# Substitutions in an antibody Fv against UPF0102 protein IAD51_02480

The target was UPF0102 protein IAD51_02480 from Candidatus Limadaptatus.

Target sequence: MNRRAAGYIAEELAARRLEKDGYRILARNEKCAGVEVDIIAAEGGDLVFAEVKASSSEFASPAEHITREQRRRYVRAAKAYVQAHSLFGVNVRFDAVEVRDGAVTVIRGAFDAEG

Starting Fv, with each chain numbered sequentially: VH: EVQLVESGGGLVQPGGSLRLSCAASGFTSNNNFMHWVRQAPGKGLEWVASIYLPTGYKYYADSVKGRFTISADTSKNTAYLQMNSLRAEDTAVYYCAREPGIPLGLGSTYLAYWGQGTLVTVSS VL: DIQMTQSPSSLSASVGDRVTITCRASQSIRNRLAWYQQKPGKAPKLLIYSAKTLQSGVPSRFSGSRSGTDFTLTISSLQPEDFATYYCQQFYSSSSYQTFGQGTKVEIK

Predicted starting complex, target first:
Amino acid sequence: MNRRAAGYIAEELAARRLEKDGYRILARNEKCAGVEVDIIAAEGGDLVFAEVKASSSEFASPAEHITREQRRRYVRAAKAYVQAHSLFGVNVRFDAVEVRDGAVTVIRGAFDAEG
Amino acid sequence: EVQLVESGGGLVQPGGSLRLSCAASGFTSNNNFMHWVRQAPGKGLEWVASIYLPTGYKYYADSVKGRFTISADTSKNTAYLQMNSLRAEDTAVYYCAREPGIPLGLGSTYLAYWGQGTLVTVSS
Amino acid sequence: DIQMTQSPSSLSASVGDRVTITCRASQSIRNRLAWYQQKPGKAPKLLIYSAKTLQSGVPSRFSGSRSGTDFTLTISSLQPEDFATYYCQQFYSSSSYQTFGQGTKVEIK
């Protein structure tokens, strides 16, 4: 199984889990201001930008390992998306979705827009 | 003034194809989903398919997956439902419907606007 | 998957009666429920959204309530123009479901 196919499967599992949790997926792999965002969704009145982290390690650390650079990129993408679609005044939230051995963990508000 | 107008319904044989259109006017934003909902004669409402207009992200009911394709051309303010491999159980009035959209709130997915429907009859 | 169980399937009532229609969700859907009215030969019309919020232009005799996963549409004093079929719809889950109840036909005696 190549790594791109494995990443696709993980993203599918993440998307299905988010939908079961009441998220409405608006876009996947959407490019905003040169940044590819894994999942853009609506949940609880929030506009959600979600990063999917796939792990095959039994001892892998939590999805909290979202780097400062990734945060900056997602914040830039969110601002561009909000402007492009006239979504001013909508709360923006950043979630992380860890997929490990077929198990999905959703971390709501995994980081804030400081950047 | 918001309006949705369906067209393209008609009589078709089993296994045939039809393409439905939903022309929208009076909307100030495309920041919402467009939906197809059908109603077989004497039966209840059944959701068929949805498309998020800004990105083209799509959802389908299991009963139509692989046979129906939803699409949209936002430059024409029109959504489409391509129906292939039609079966007798697809006989219904097909409505297009649309959410209230922004500014009433992202994620407000109830169906505030409805067209008047177009009849599809699948019969030998 | 979320199932919406609507009851009764039909009822008969007189003008002036209080009418109650119930929808039960198979799991929590928060307040993400809408009610629609449909008259013969017409498109559905939104009455109530977010369980309790009355759509603009809808008469105040219509009201909605929620208790957990049980949702109720009430018509406080039935009018002749209220003869119709009523549907609930959950809008919580966006996977392959925008699920309608089976409908309740309200007939005037």

All structures and binding outcomes here were computational predictions, and none was measured.

## Step 1: heavy Y52I and light S94E

Heavy Y52, in CDR-H2, rested against the target's L26. Light S94, in CDR-L3, hydrogen-bonded to the target's Y23 backbone and lay against R24. Together, Y52I and S94E were predicted to weaken binding sharply, so the starting design remained the current lead. No reliable pose emerged. Isoleucine may have fitted poorly, or glutamate may have been too large and too near the target's acidic E19.

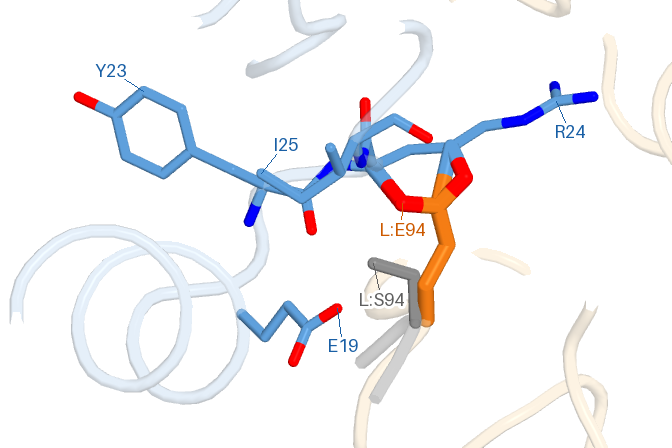
Light S94E is shown near target E19, Y23, R24 and I25, with the old side chain gray, the new one orange and target residues blue. These views use one predicted model apiece and draw its polar contacts as dashes; some don't hold up in repeat predictions, and the text doesn't count them.

## Step 2: heavy F33W and heavy Y59F

Heavy F33, in CDR-H1, contacted the target's strand residues R24 and L26. Heavy Y59, in CDR-H2, met the target's helical E19 and hydrogen-bonded to the I25 backbone. F33W with Y59F rendered the binder far less potent in the prediction and was dropped. The complex could not be modelled with confidence. Phenylalanine lacks tyrosine's hydrogen-bonding hydroxyl, and tryptophan may have crowded the strand, so either could have been responsible.

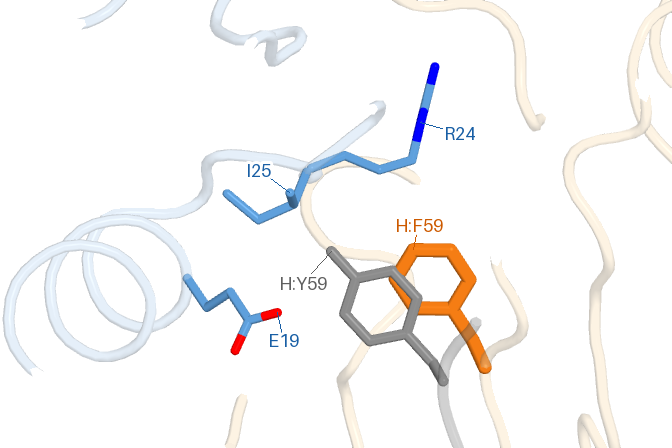
Heavy Y59F is shown with target E19, R24 and I25.

## Step 3: heavy P54D and heavy Y57W

In CDR-H2, heavy P54 grazed the target's H85, while heavy Y57 lay along target I25, L26 and R28. Compared with the current lead, P54D with Y57W was predicted to reduce affinity greatly and was rejected. The aspartate hydrogen-bonded to H85 and the tryptophan kept the same neighbors, but the pose shifted and light S94 lost target R24. The local gain may have come at the expense of the overall fit.

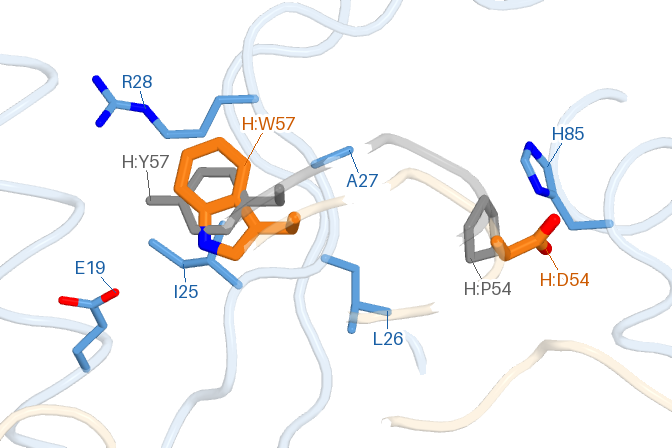
Heavy Y57W and P54D are shown with target I25, L26, R28 and H85.

## Step 4: heavy N31T and heavy L106F

Heavy N31, in CDR-H1, hydrogen-bonded to the target's H85 backbone and touched L87. Heavy L106, in CDR-H3, sat on a hydrophobic patch formed by target A42, L47 and V90. N31T with L106F left predicted binding about as it was, and the lead stood. Threonine only brushed H85, whereas phenylalanine covered the patch and also reached target L26, D46 and L87. A gain may have offset a loss, or both substitutions may have mattered little.

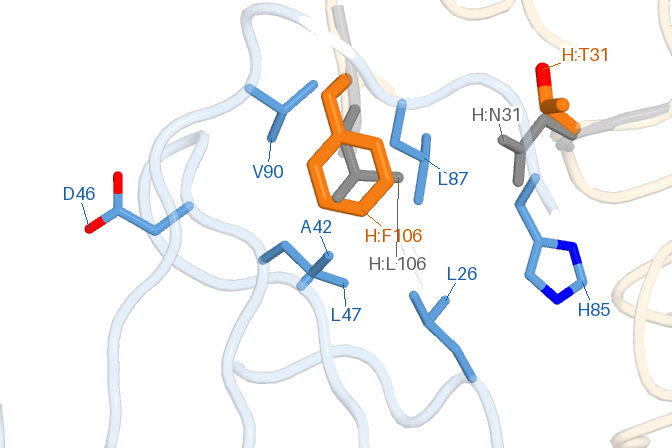
Heavy L106F and N31T are shown with target L26, A42, L47, H85, L87 and V90.

## Step 5: heavy Y52T and heavy L106S

These substitutions put small polar residues where heavy Y52 had met target L26 and heavy L106 had covered A42, L47 and V90. They rendered the modelled binder less potent and were discarded. Threonine still touched L26, but serine left the patch and only skimmed target G45. Heavy N31 and I102 lost their contacts around target H85 and L87, although heavy L104 gained L26 and L87, and light S94 gained E19. Reduced hydrophobic burial was a plausible cause.

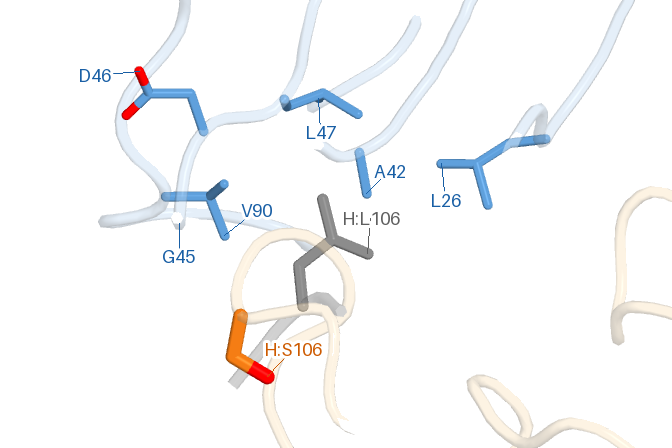
Heavy L106S is shown with target A42, G45, L47 and V90.

## Step 6: heavy E99Q and light S94T

Heavy E99, in CDR-H3, formed a salt bridge with the target's R24, which light S94 also touched while bonding to the Y23 backbone. Relative to the current lead, E99Q with S94T was predicted to reduce affinity and was not kept. The binder took a different pose, with glutamine making no lasting target contact and threonine lying against target G44. Either the lost charge or the added branch could have unsettled the fit around R24.

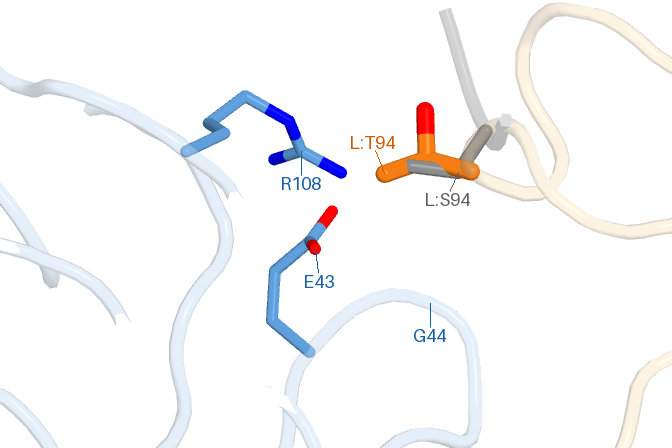
Light S94T is shown with target E43, G44 and R108, with the old binder overlaid on the new pose.

## Step 7: heavy N31T and heavy Y59W

Heavy N31 engaged target H85 and L87, and heavy Y59 spanned target E19 and the I25 backbone. N31T with Y59W was predicted to weaken binding severely, and the lead was unchanged. No dependable pose was found. Because N31T had been tolerated in step 4, suspicion fell mainly on the tryptophan, which, like phenylalanine in step 2, lacked the tyrosine hydroxyl.

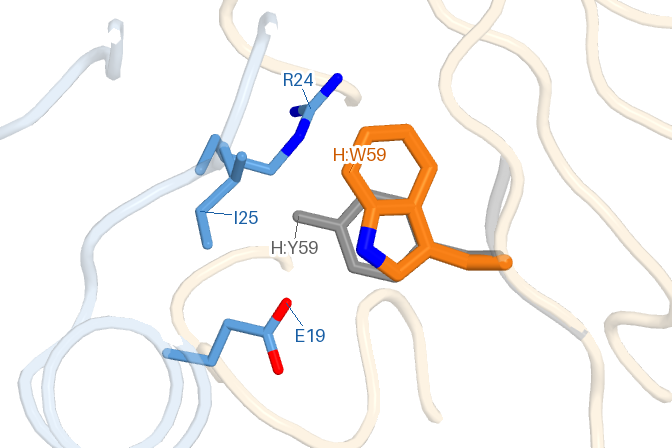
Heavy Y59W is shown with target E19, R24 and I25, with the variant overlaid on the earlier design's pose.

## Step 8: heavy S108E and light S94A

Heavy S108, in CDR-H3, had no persistent target contact, while light S94 held the target's Y23 backbone and touched R24. S108E with S94A rendered the binder more potent in the prediction, and this design became the current lead. Alanine kept the R24 contact without the hydrogen bond, the new glutamate made no stable contact, and heavy E99 lost its salt bridge to R24. The contacts did not explain the gain. Alongside steps 1 and 6, the result suggested that small size mattered more than polarity at light 94, though no variant isolated that position.

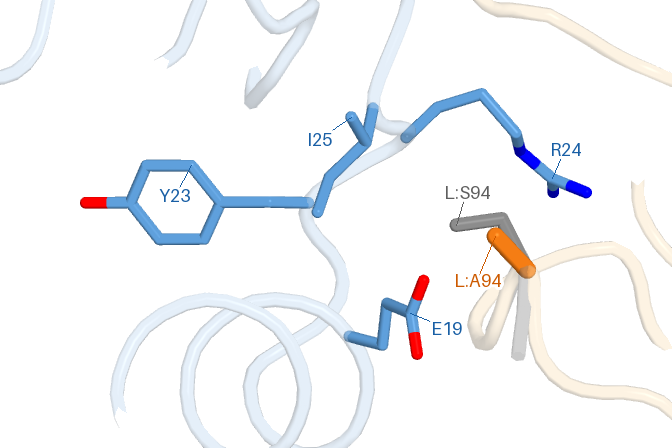
Light S94A is shown with target E19, Y23, R24 and I25.

## Step 9: heavy P54A and light R32Y

Heavy P54 made only glancing contact with target H85, as did light R32, in CDR-L1, with target G44 and G45 at a loop. Compared with the current lead, P54A with R32Y was predicted to enhance affinity, and both were carried forward. Alanine still grazed H85 and tyrosine grazed G44, so direct contacts offered little explanation. A more flexible CDR-H2 or the removal of a positive charge may have helped.

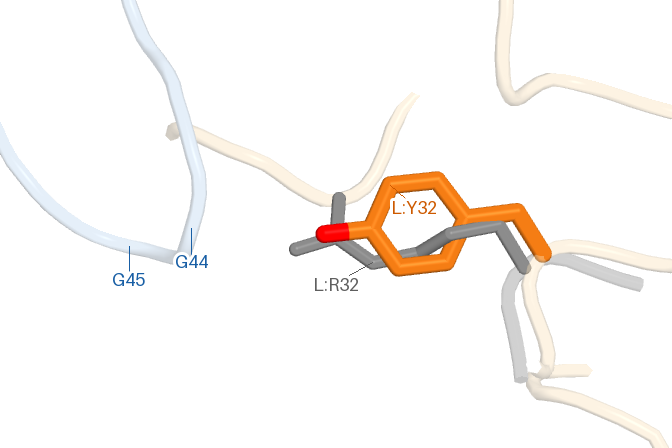
Light R32Y is shown with target G44 and G45.

## Step 10: heavy T55L and light Y32L

Heavy T55, in CDR-H2, hydrogen-bonded to the target's L26 backbone and touched A27, while light Y32 brushed target G44. T55L with Y32L was predicted to weaken binding greatly and was rejected. Heavy L55 met target Y81 and H85 instead of the strand, and light L32 had no steady partner. Target R24 gained bonds to heavy E99 and the heavy G105 backbone but lost a hydrogen bond to heavy T109. Losing the threonine's hold on the strand was the likeliest cost.

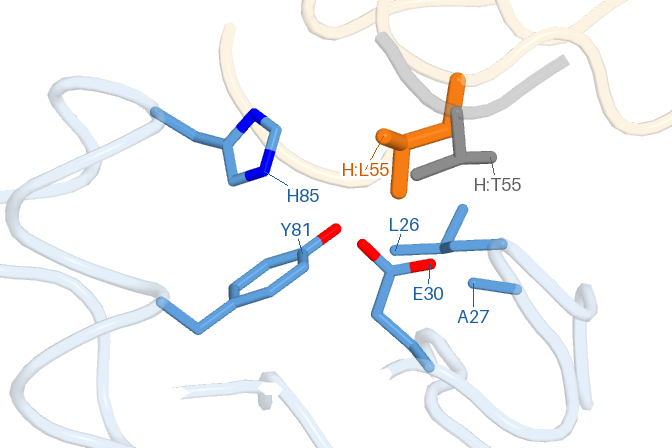
Heavy T55L is shown with target L26, A27, Y81 and H85.

## Step 11: heavy N31W and heavy Y57W

Heavy N31 still engaged target H85 and L87, and heavy Y57 now lay along target I25 through R28. N31W with Y57W rendered the modelled binder much less potent and was dropped. No trustworthy pose resulted. Y57W had also featured in the large decline of step 3, hinting that its larger ring suited the strand poorly, although bulk at heavy 31 could have contributed.

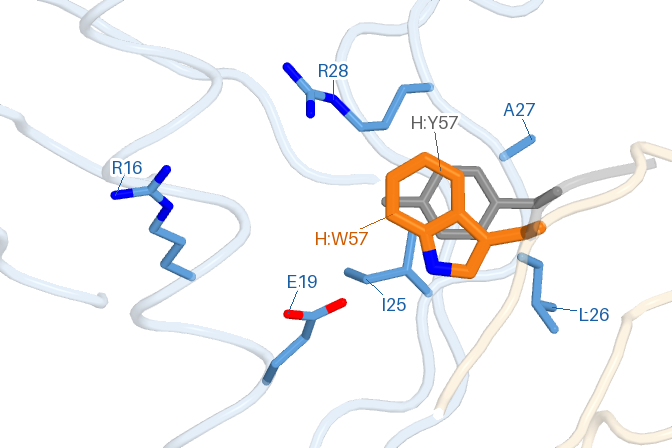
Heavy Y57W is shown with target I25, L26, A27 and R28.

## Step 12: heavy N31V and heavy L106V

Heavy N31 bonded to the target's H85 backbone and touched L87, while heavy L106 covered target A42 and L47. Against the current lead, N31V with L106V was predicted to reduce affinity and was not adopted. Heavy V31 touched H85 and L87 without the hydrogen bond, and heavy V106 reached only A42. With phenylalanine tolerated at heavy 106 and both serine and valine present in poorer designs, the patch appeared to need a sizeable hydrophobic side chain.

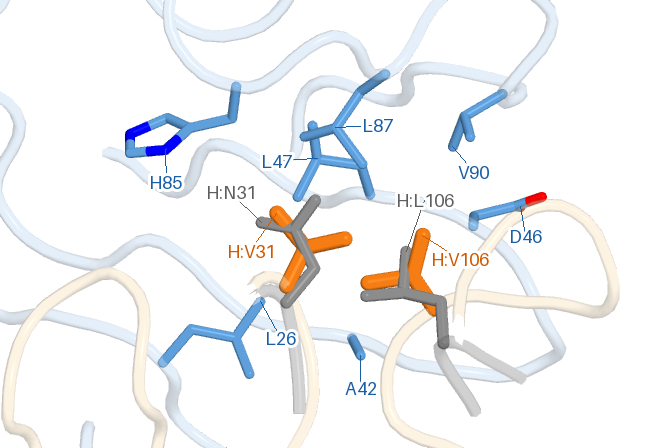
Heavy L106V and N31V are shown with target A42, L47, H85 and L87.

## Step 13: heavy F33Y and heavy A54Q

Heavy F33 rested on target R24 and L26, and heavy A54 lightly touched target H85. F33Y with A54Q was predicted to weaken binding sharply, leaving the lead in place. The pose was too uncertain to interpret. As in step 2, enlarging heavy 33 may have crowded the strand, but the longer polar residue at heavy 54 was also a candidate.

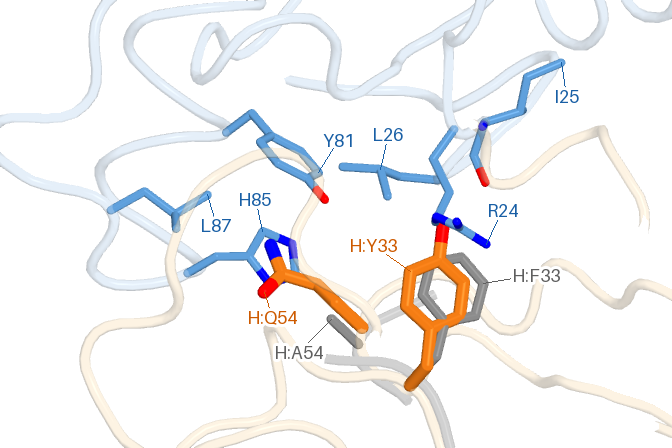
Heavy F33Y and A54Q are shown with target R24, L26 and H85, with the variant overlaid on the earlier design's pose.

## Step 14: heavy Y57V and light Y92R

Heavy Y57 covered target I25 through R28. Light Y92, in CDR-L3, lay against target D21 and G22 and hydrogen-bonded to the D21 backbone. Y57V with Y92R rendered the binder far less potent in the prediction and was discarded. Valine reached only L26, and arginine kept the hydrogen bond but lost the packing. Heavy T55 gained packing against L26, and target R24 traded its hydrogen bond with heavy T109 for a salt bridge with heavy E99. The loss of both flat aromatic surfaces probably drove the decline.

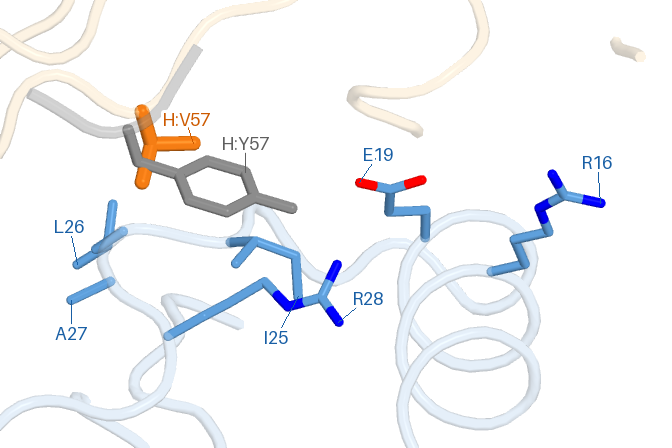
Heavy Y57V is shown with target I25, L26, A27 and R28.

## The final design and what the predictions favored

The best design came from step 9 and carried heavy P54A, heavy S108E, light R32Y and light S94A. It had a confidently modelled interface and was predicted to bind far better than the start.

Final Fv: VH: EVQLVESGGGLVQPGGSLRLSCAASGFTSNNNFMHWVRQAPGKGLEWVASIYLATGYKYYADSVKGRFTISADTSKNTAYLQMNSLRAEDTAVYYCAREPGIPLGLGETYLAYWGQGTLVTVSS VL: DIQMTQSPSSLSASVGDRVTITCRASQSIRNYLAWYQQKPGKAPKLLIYSAKTLQSGVPSRFSGSRSGTDFTLTISSLQPEDFATYYCQQFYSASSYQTFGQGTKVEIK

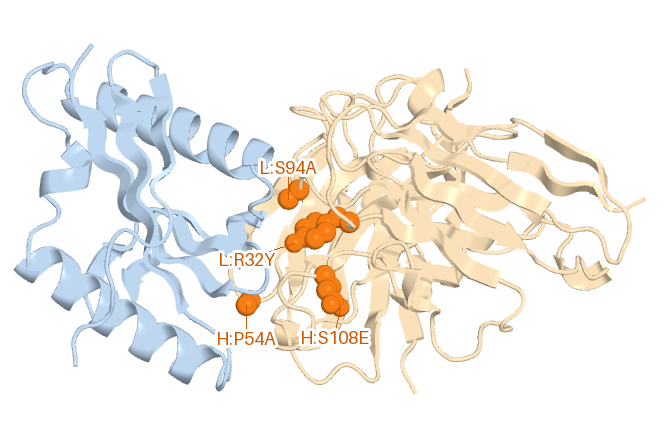
The final complex is shown with the target pale blue, the binder pale orange and side chains that differ from the start as orange spheres.

The modelled interface centered on the target strand from R24 to R28. The predictions favored aromatics there at heavy F33, Y52 and Y57, with hydroxyl-bearing heavy T55 and Y59 bonding to the target backbone and Y59 also bonding to E19. Target R24 was held by hydrogen bonds from heavy T109 and the light F91 backbone, so its salt bridge with heavy E99 appeared dispensable.

Around that strand, the predictions favored leucine or phenylalanine at heavy 106 over target A42 and L47, and tyrosine at light 92 against target D21 and G22. Heavy N31 kept its bond to the target's H85 backbone, and light R30 its salt bridge with target E43. Alanine suited heavy 54 and light 94, and the gains also included heavy E108 and light Y32, which had little or no target contact.

Since every substitution was tested in a pair, these preferences remained inferences. The predictions argued against enlarging heavy 33 or light 94, replacing the tyrosines at heavy 52, 57 and 59, removing the hydroxyl at heavy 55, or shortening heavy 106.